# Redesigning a Minibinder Against an S1 Motif Domain-Containing Protein

The target is the S1 motif domain-containing protein from Paenibacillus.

Target sequence: MRYLKDTPFEDLGVWYFEVDDQGTAFRQVVIEESRGYVTSNRKHEQLHFLLADQRIDANQPYYTHITKHEFEEVWSGQLKQYEQEWQRAKEALPIGTAVEGYIEVFYPQGIIVHILTHPAVGVTDYAVCKEQTPPAWMYPRHKIKAMVRGYDEVNQWIVLEKASVLESQYLE

Starting binder sequence: HRLSVTSYLREDGTIYVYFLAPGVLEEFILKDEEDIEEFLEGVYEFLVEELGLSEEEAEEVIEIIEEGIEKAKNGFDSFLYLAV

Here is the predicted structure of the unmutated complex.
Amino acid sequence: MRYLKDTPFEDLGVWYFEVDDQGTAFRQVVIEESRGYVTSNRKHEQLHFLLADQRIDANQPYYTHITKHEFEEVWSGQLKQYEQEWQRAKEALPIGTAVEGYIEVFYPQGIIVHILTHPAVGVTDYAVCKEQTPPAWMYPRHKIKAMVRGYDEVNQWIVLEKASVLESQYLE
Amino acid sequence: HRLSVTSYLREDGTIYVYFLAPGVLEEFILKDEEDIEEFLEGVYEFLVEELGLSEEEAEEVIEIIEEGIEKAKNGFDSFLYLAV
Repeated sequence: MRYLKDTPFEDLGVWYFEVDDQGTAFRQVVIEESRGYVTSNRKHEQLHFLLADQRIDANQPYYTHITKHEFEEVWSGQLKQYEQEWQRAKEALPIGTAVEGYIEVFYPQGIIVHILTHPAVGVTDYAVCKEQTPPAWMYPRHKIKAMVRGYDEVNQWIVLEKASVLESQYLE
Repeated sequence: HRLSVTSYLREDGTIYVYFLAPGVLEEFILKDEEDIEEFLEGVYEFLVEELGLSEEEAEEVIEIIEEGIEKAKNGFDSFLYLAV
């Protein structure tokens, strides 16, 4: 993993990236004075989930290479404001709980799920779902049923297993 | 220079676009193919006239942005962070 910092646009914040050797982004934070944090682990009302979906060339001269420790300080800083919400979500969604939600976005980590049972962000395995799901249903807004398997403390995501993607979509 | 382009399908079937570039912060609601073509033409002109890209370089960037909009049309959020 390589850790990058950039200030690409005047007055539009500081941009932080966690990328692998192939340039695939796994975590991202934008810190902007007027918007606060826009991040990869949580849906922003206006910008949705902010994670680059094209290769990041870490060798570009305008990136500042930072340490993992420096990135983790920024990352943990944005997580702190949601710590109570996260603890309540884990209490409401113990391991083995059945949940309902819908597909939000497809990440390198897996399928990102909006959980409706108790508002929270979940993640489940893409390959497992794809094998048992008609291709026409593997799209955002399709409903999904799953079981809580555990917790991703790095992203504050509910880890889901035994996920079933449905033909029906969440429409509000 | 860097460009950042966020694109996604809104609930009403229109495409939201958030475009960041040197000196530019613009939001767009693209209602149909005509709006998409107009947006892409405007970005092309910006890349050539304001950022000084060659026509070939600008065409390559536009192809990437158009692919992001195609993802959005199919319901997938697209977030681009491009060097130009």

Every structure and outcome below is computed, not measured: a structure prediction model expects these effects, and real binding may not follow them.

## Ala21Phe

Ala21 sits on the binder's second strand. What happens when it becomes the large, aromatic Phe?

The calculation sees no real difference, so the starting design remains the running best. Ala21 makes only slight contact with target Phe9, and Phe21 makes no steady contact with the target at all. Neighboring binder Pro22 now packs against Phe9. The added bulk probably counts for little because it doesn't settle on the target.

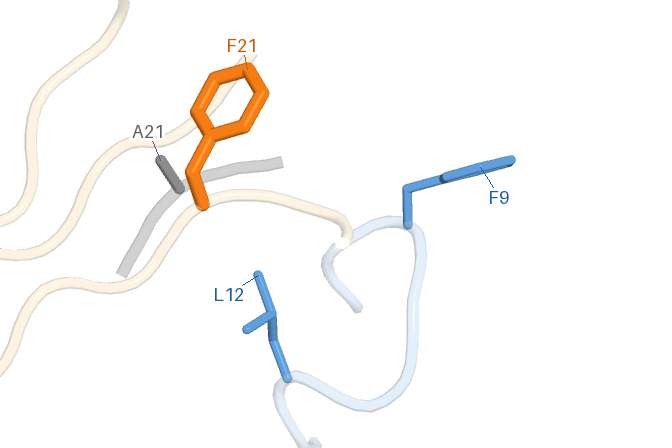
Ala21Phe near target Phe9 and Leu12, with the old side chain in gray, the new one in orange and the target's residues in blue. Here and below, any dashes link polar atoms that lie close in one sampled model; the discussion ignores those that don't recur across predictions.

## Pro22Ala, Asn74Gln, Phe76Leu and Ala83Leu

This mutant changes a loop residue (Pro22), the end of the second helix (Asn74), the loop after it (Phe76) and the last strand (Ala83). Do the four mutations help together?

The mutant underperforms the running best in silico by a wide margin and is set aside. Yet the mutated positions hold their contacts: Leu76 still packs on target Phe106, Tyr139 and Pro140, Leu83 still packs on Tyr62, and Ala22 and Gln74 touch Phe9 and Tyr139 as lightly as before. The losses lie elsewhere on the last strand, where binder Ser78 gives up a hydrogen bond to Asp53 and Phe79 its packing on Trp15 and Leu51. The contacts don't show which mutation is responsible.

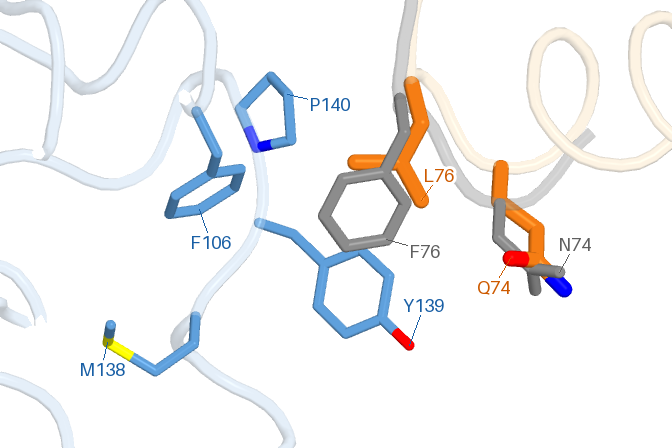
Phe76Leu and Asn74Gln beside target Phe106, Met138, Tyr139 and Pro140.

## Asp77Ile

Asp77 lies in the loop leading into the binder's last strand. Does a greasy, uncharged Ile suit this spot?

This mutation is predicted to boost binding, and the mutant becomes the running best. Asp77 hydrogen-bonds to target His48 and packs on it. Ile77 gives that up, packs on Phe49, Val105 and Tyr107, and pairs backbone to backbone with Phe106. Since this is the only mutation, the gain belongs to it; a plausible reason is that an uncharged side chain fits better among these largely nonpolar neighbors.

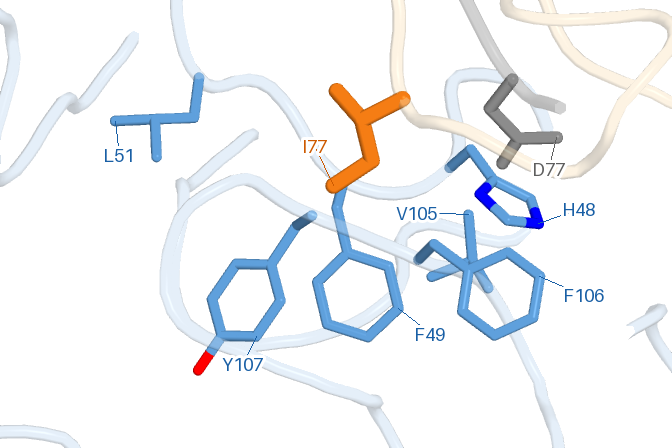
Asp77Ile among target His48, Phe49, Leu51, Val105, Phe106 and Tyr107.

## Leu9Val, Glu27Arg and Ile77Val

Two mutations trim hydrophobic side chains, at Leu9 on the first strand and Ile77 in the loop, while Glu27Arg reverses a charge on the third strand. Can the interface absorb all three?

Predicted affinity is lower, and the running best stays. Leu9 packs on target Tyr139 and Pro140, but Val9 finds no steady partner. Glu27 loses its hydrogen bond to Gln46, which Arg27 only grazes. Val77 packs on His48 instead of Phe49, Val105 and Tyr107, without the backbone pairing to Phe106. Shorter side chains may simply reach less of the target, though the three effects can't be separated.

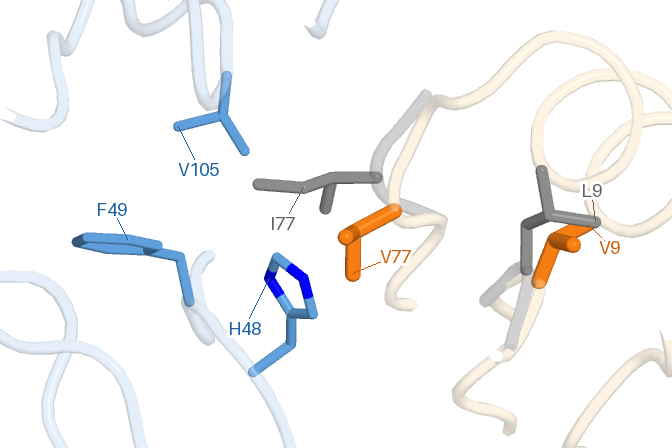
Ile77Val and Leu9Val near target His48, Phe49 and Val105, with the old binder laid onto the new pose.

## Tyr8Lys, Ala21Trp, Gly75Asp and Tyr81Phe

Here Tyr8 on the first strand becomes charged, Ala21 becomes very large, Gly75 in the loop gains an acidic side chain, and Tyr81 on the last strand loses only its hydroxyl. How does the combination fare?

It is strongly disfavored by the calculation, and the running best is kept. In that design, Tyr8 hydrogen-bonds to the backbone of target Gln46 and packs on Gln46, Leu47 and His48; Gly75 pairs with the backbone of Phe106; and Tyr81 hydrogen-bonds to Asp6 while packing on Pro8, Trp15, Phe17, Ile56 and Tyr63. The mutant's binding pose is too uncertain to compare contacts, so no single mutation can be blamed.

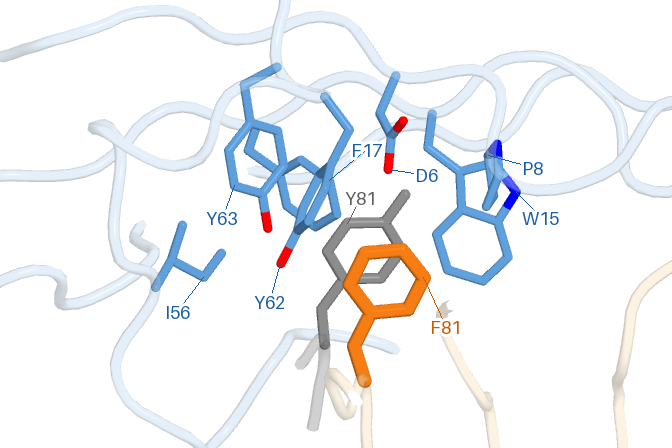
Tyr81Phe beside target Asp6, Pro8, Trp15, Phe17, Ile56, Tyr62 and Tyr63.

## Tyr8Phe, Glu11Asp, Lys73Arg and Tyr81Leu

Two tyrosines lose their hydroxyls, and Tyr81 its ring as well. Glu11, in a loop, and Lys73, on the second helix, keep their charges. Is that enough?

The mutant is predicted to diminish binding, so the running best stands. Phe8 still packs on target Leu47 and His48 but lacks the hydrogen bond to Gln46. Leu81 keeps Pro8, Trp15 and Phe17, losing Ile56, Tyr63 and the hydrogen bond to Asp6. Asp11 retains a salt bridge with Arg141, while Arg73 loses a backbone hydrogen bond to Tyr139. The missing hydroxyls are a reasonable suspect, but not an isolated one.

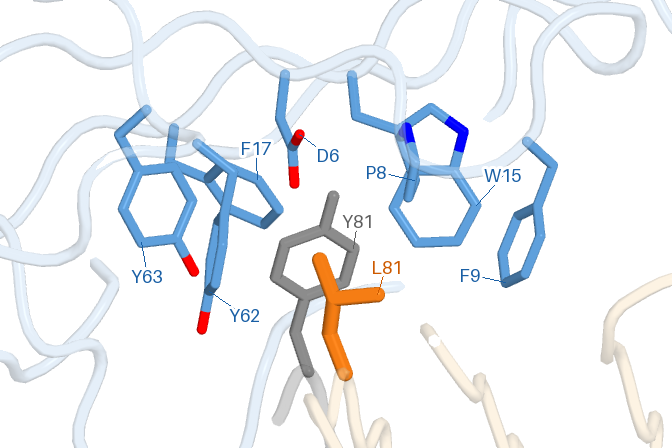
Tyr81Leu beside target Asp6, Pro8, Phe9, Trp15, Phe17, Tyr62 and Tyr63.

## Tyr8Phe, Leu9Met, Ile64Val and Leu80Ala

Tyr8Phe returns in new company: a flexible Met at position 9, a slightly smaller Val on the second helix and a much smaller Ala on the last strand. What does the calculation make of it?

Predicted affinity is much lower, and the running best is unchanged. Phe8 again lacks the hydrogen bond to target Gln46, and Met9 loses Leu9's packing on Tyr139 and Pro140. Val64 and Ala80 both still pack on Gln54. Elsewhere, binder Glu27 loses its hydrogen bond to Gln46. Fewer polar links to Gln46 may contribute, but the size of the drop remains unexplained.

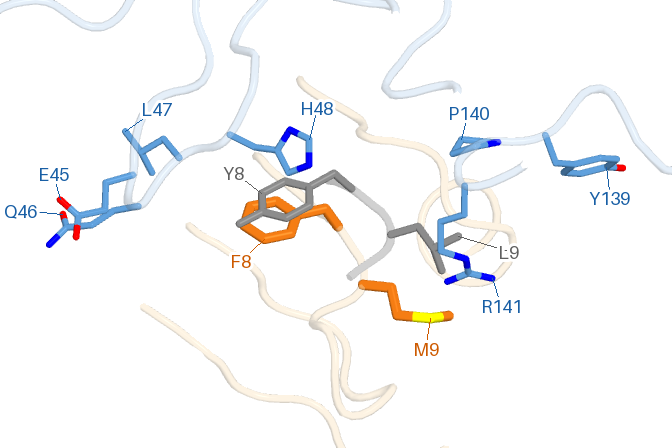
Tyr8Phe and Leu9Met near target Glu45, Gln46, Leu47, His48, Tyr139, Pro140 and Arg141.

## Phe76Leu, Phe79Asn and Ala83Pro

Two aromatic side chains go: Phe76 becomes Leu in the loop, and Phe79 becomes polar Asn on the last strand. Near the end of that strand, Ala83 becomes Pro. Does the interface miss the rings?

The mutant outperforms its predecessor in silico and becomes the running best. Phe79 packs on target Trp15, Gln28, Leu50, Leu51 and Ala52. Asn79 keeps only the two leucines, but its side chain hydrogen-bonds to the backbone of Phe49 and Leu51, and the backbone bonding with Asp53 survives. Leu76 packs on Phe106, Tyr139 and Pro140, while Pro83 touches Tyr62 only lightly. Asn79's new polar contacts may matter most, but the three mutations arrive together.

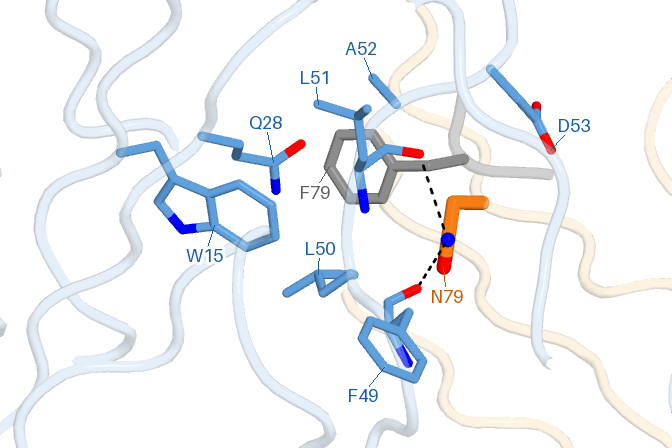
Phe79Asn among target Trp15, Gln28, Phe49, Leu50, Leu51, Ala52 and Asp53.

## Glu11Asp, Thr14Ser and Ile65Val

All three mutations are conservative: a shorter acid in a loop, a smaller hydroxyl residue on the second strand and a trimmed hydrophobic on the second helix. Do they register?

Barely, if at all: the mutant is predicted to bind about as well, and the running best stays. Asp11, like Glu11, sits near target Glu172, an unhelpful pairing of like charges. Positions 14 and 65 have no steady target contact before or after, which fits the flat result.

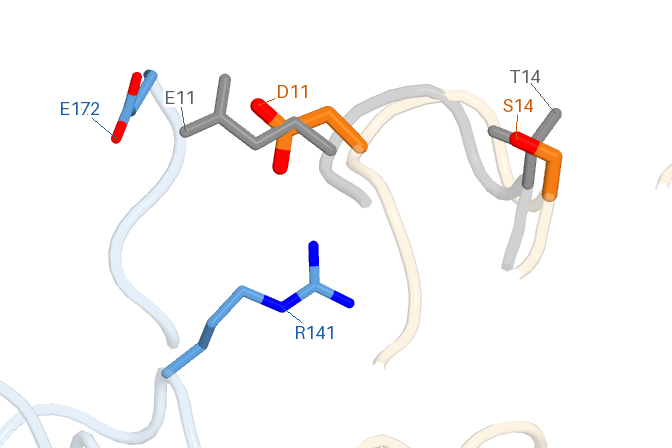
Glu11Asp and Thr14Ser, with target Arg141 and Glu172.

## Leu3Ile

Leu3 lies on the first strand. Does swapping it for its branched isomer matter?

The calculation rates the two as equals, so the running best keeps Leu3. Both side chains graze target Phe9 and nothing more. With similar size and the same hydrophobic character, little change is unsurprising.

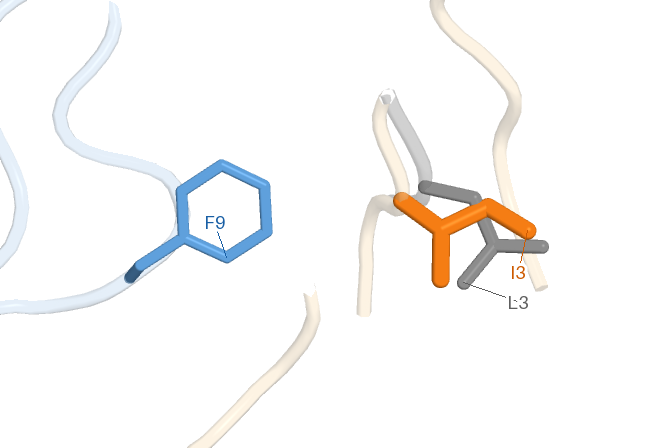
Leu3Ile beside target Phe9.

## Ser4Ala

Ser4 is also on the first strand. What is its hydroxyl worth?

Apparently little: predicted affinity is essentially unchanged, and the running best retains Ser4. Ser and Ala alike pack on target Phe9 and Trp15. The hydroxyl makes no hydrogen bond to the target, so its removal probably costs nothing there.

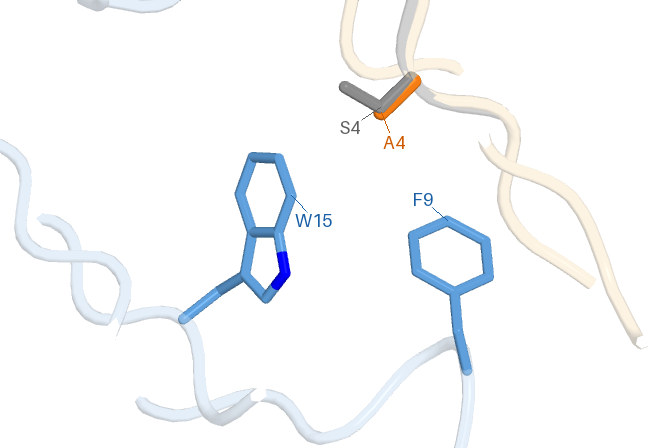
Ser4Ala against target Phe9 and Trp15.

## Leu3Gly, Leu20Pro, Leu76Ile and Tyr81His

Gly and Pro enter the first and second strands, Leu76 changes its branching, and Tyr81 becomes His. Can the design tolerate this set?

The calculation disfavors it heavily, and the running best holds. There, Leu20 packs on target Phe9, Leu12 and Trp15; Leu76 on Phe106, Tyr139 and Pro140; and Tyr81 bonds to Asp6 amid Pro8, Trp15, Phe17 and Tyr63. The mutant has no reliable pose to set against this. Pro and Gly often disturb strands, a likely factor but not a proven one.

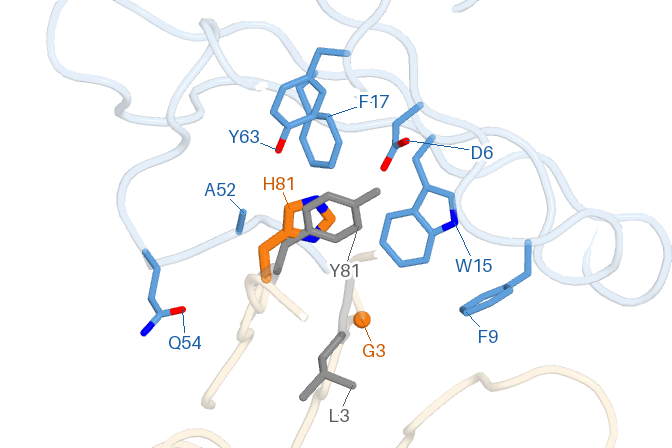
Tyr81His and Leu3Gly, with target Asp6, Phe9, Trp15, Phe17, Ala52, Gln54 and Tyr63.

## Ser4Glu

Position 4 now receives a longer, negatively charged side chain. Does the charge find a use?

It does, yet the mutant merely matches the running best, which stays. Glu4 forms a salt bridge with target Arg35 and a hydrogen bond to Trp15. It still packs on Trp15 but no longer on Phe9. The new charge pairing may be offset by that lost hydrophobic contact.

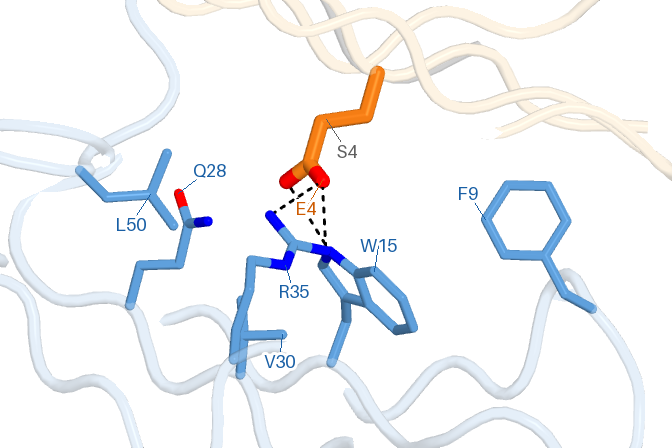
Ser4Glu among target Phe9, Trp15, Gln28, Val30, Arg35 and Leu50.

## Ser4Ala, Glu11Asp, Leu25Glu and Ile77Asn

Ser4Ala and Glu11Asp reappear, joined by an acidic residue on the third strand and a polar one at loop position 77. What does the set achieve?

It is favored by the calculation and becomes the running best. Glu25 still packs on target Leu12 and adds a salt bridge with Arg35, despite lying near like-charged Glu32. Ala4 keeps Phe9 and Trp15, Asp11 lightly touches Arg141 and Glu172, and Asn77 trades packing on His48 and Val105 for slight contacts with His48, Phe49 and Asp53. Glu25's opposite-charge pairing is the clearest gain, though the mutations aren't tested separately.

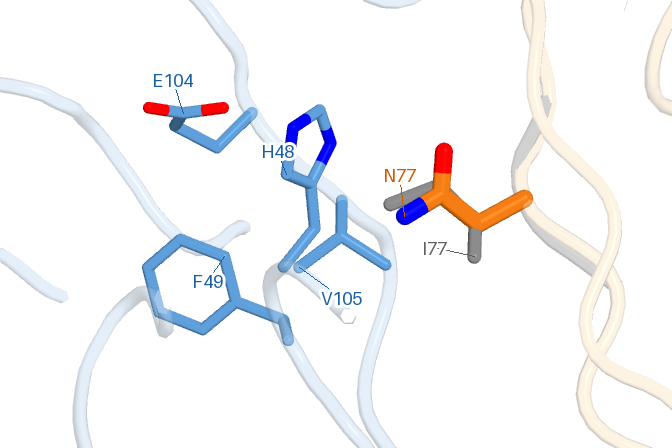
Ile77Asn near target His48, Phe49, Glu104 and Val105.

## Leu3Val, Lys71Arg and Leu80Gln

This mutant trims Leu3, exchanges one positive charge for another on the second helix and makes Leu80 polar. Does the balance shift?

No clear shift is predicted, and the running best remains. Val3 loses the faint touch on target Phe9, Arg71 only brushes Asp53 where Lys71 forms a salt bridge, and Gln80 still packs on Gln54. The rest of the interface perhaps compensates for the weakened charge pair.

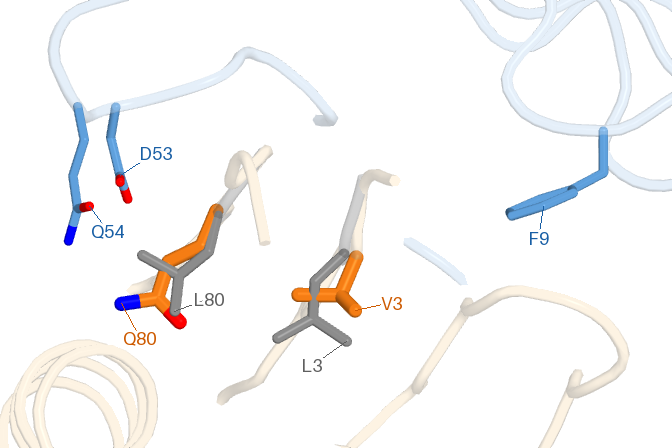
Leu80Gln and Leu3Val, with target Phe9, Asp53 and Gln54.

## The final design

The overall best is the mutant that introduced Leu25Glu and Ile77Asn. It carries Ser4Ala, Glu11Asp, Leu25Glu, Phe76Leu, Asp77Asn, Phe79Asn and Ala83Pro relative to the start, and its predicted affinity is far higher.

Final binder sequence: HRLAVTSYLRDDGTIYVYFLAPGVEEEFILKDEEDIEEFLEGVYEFLVEELGLSEEEAEEVIEIIEEGIEKAKNGLNSNLYLPV

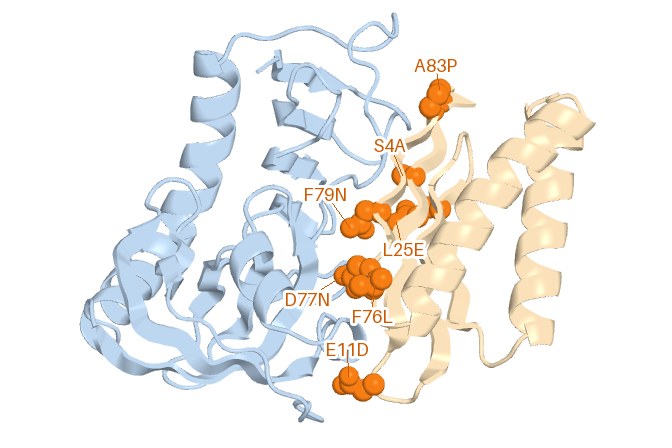
The whole final complex, with the target in pale blue, the binder in pale orange and the side chains that differ from the start as orange spheres.

## What this target wants from a binder

The predictions favor tyrosines at binder positions 8 and 81, where the ring packs and the hydroxyl can bond to target Gln46 and Asp6 respectively. Every mutant that replaces either scores lower, though always alongside other mutations. Leu20 supplies hydrophobic packing on Phe9 and Trp15; avoiding Pro there is prudent, not proven.

Opposite charges suit several places: Arg2 with Asp6, Lys71 with Asp53 and Glu25 with Arg35. They aren't all indispensable, since Lys71Arg weakens its pair without a clear loss in its group.

On the last strand, Asn79 is favored for bonding to the target's backbone, within a group. Leu76 provides packing on Phe106 and Tyr139, but appears in both a poor and a good combination. At position 77, Ile clearly beats Asp, and Asn later joins an improvement, so the predictions favor losing the acid more than any one replacement.

Position 4 is forgiving: Ser, Ala and Glu score alike when tested singly. Extra bulk at 21 brings nothing by itself. The predictions advise against spending mutations where the target is barely touched, and against disturbing several contact positions at once.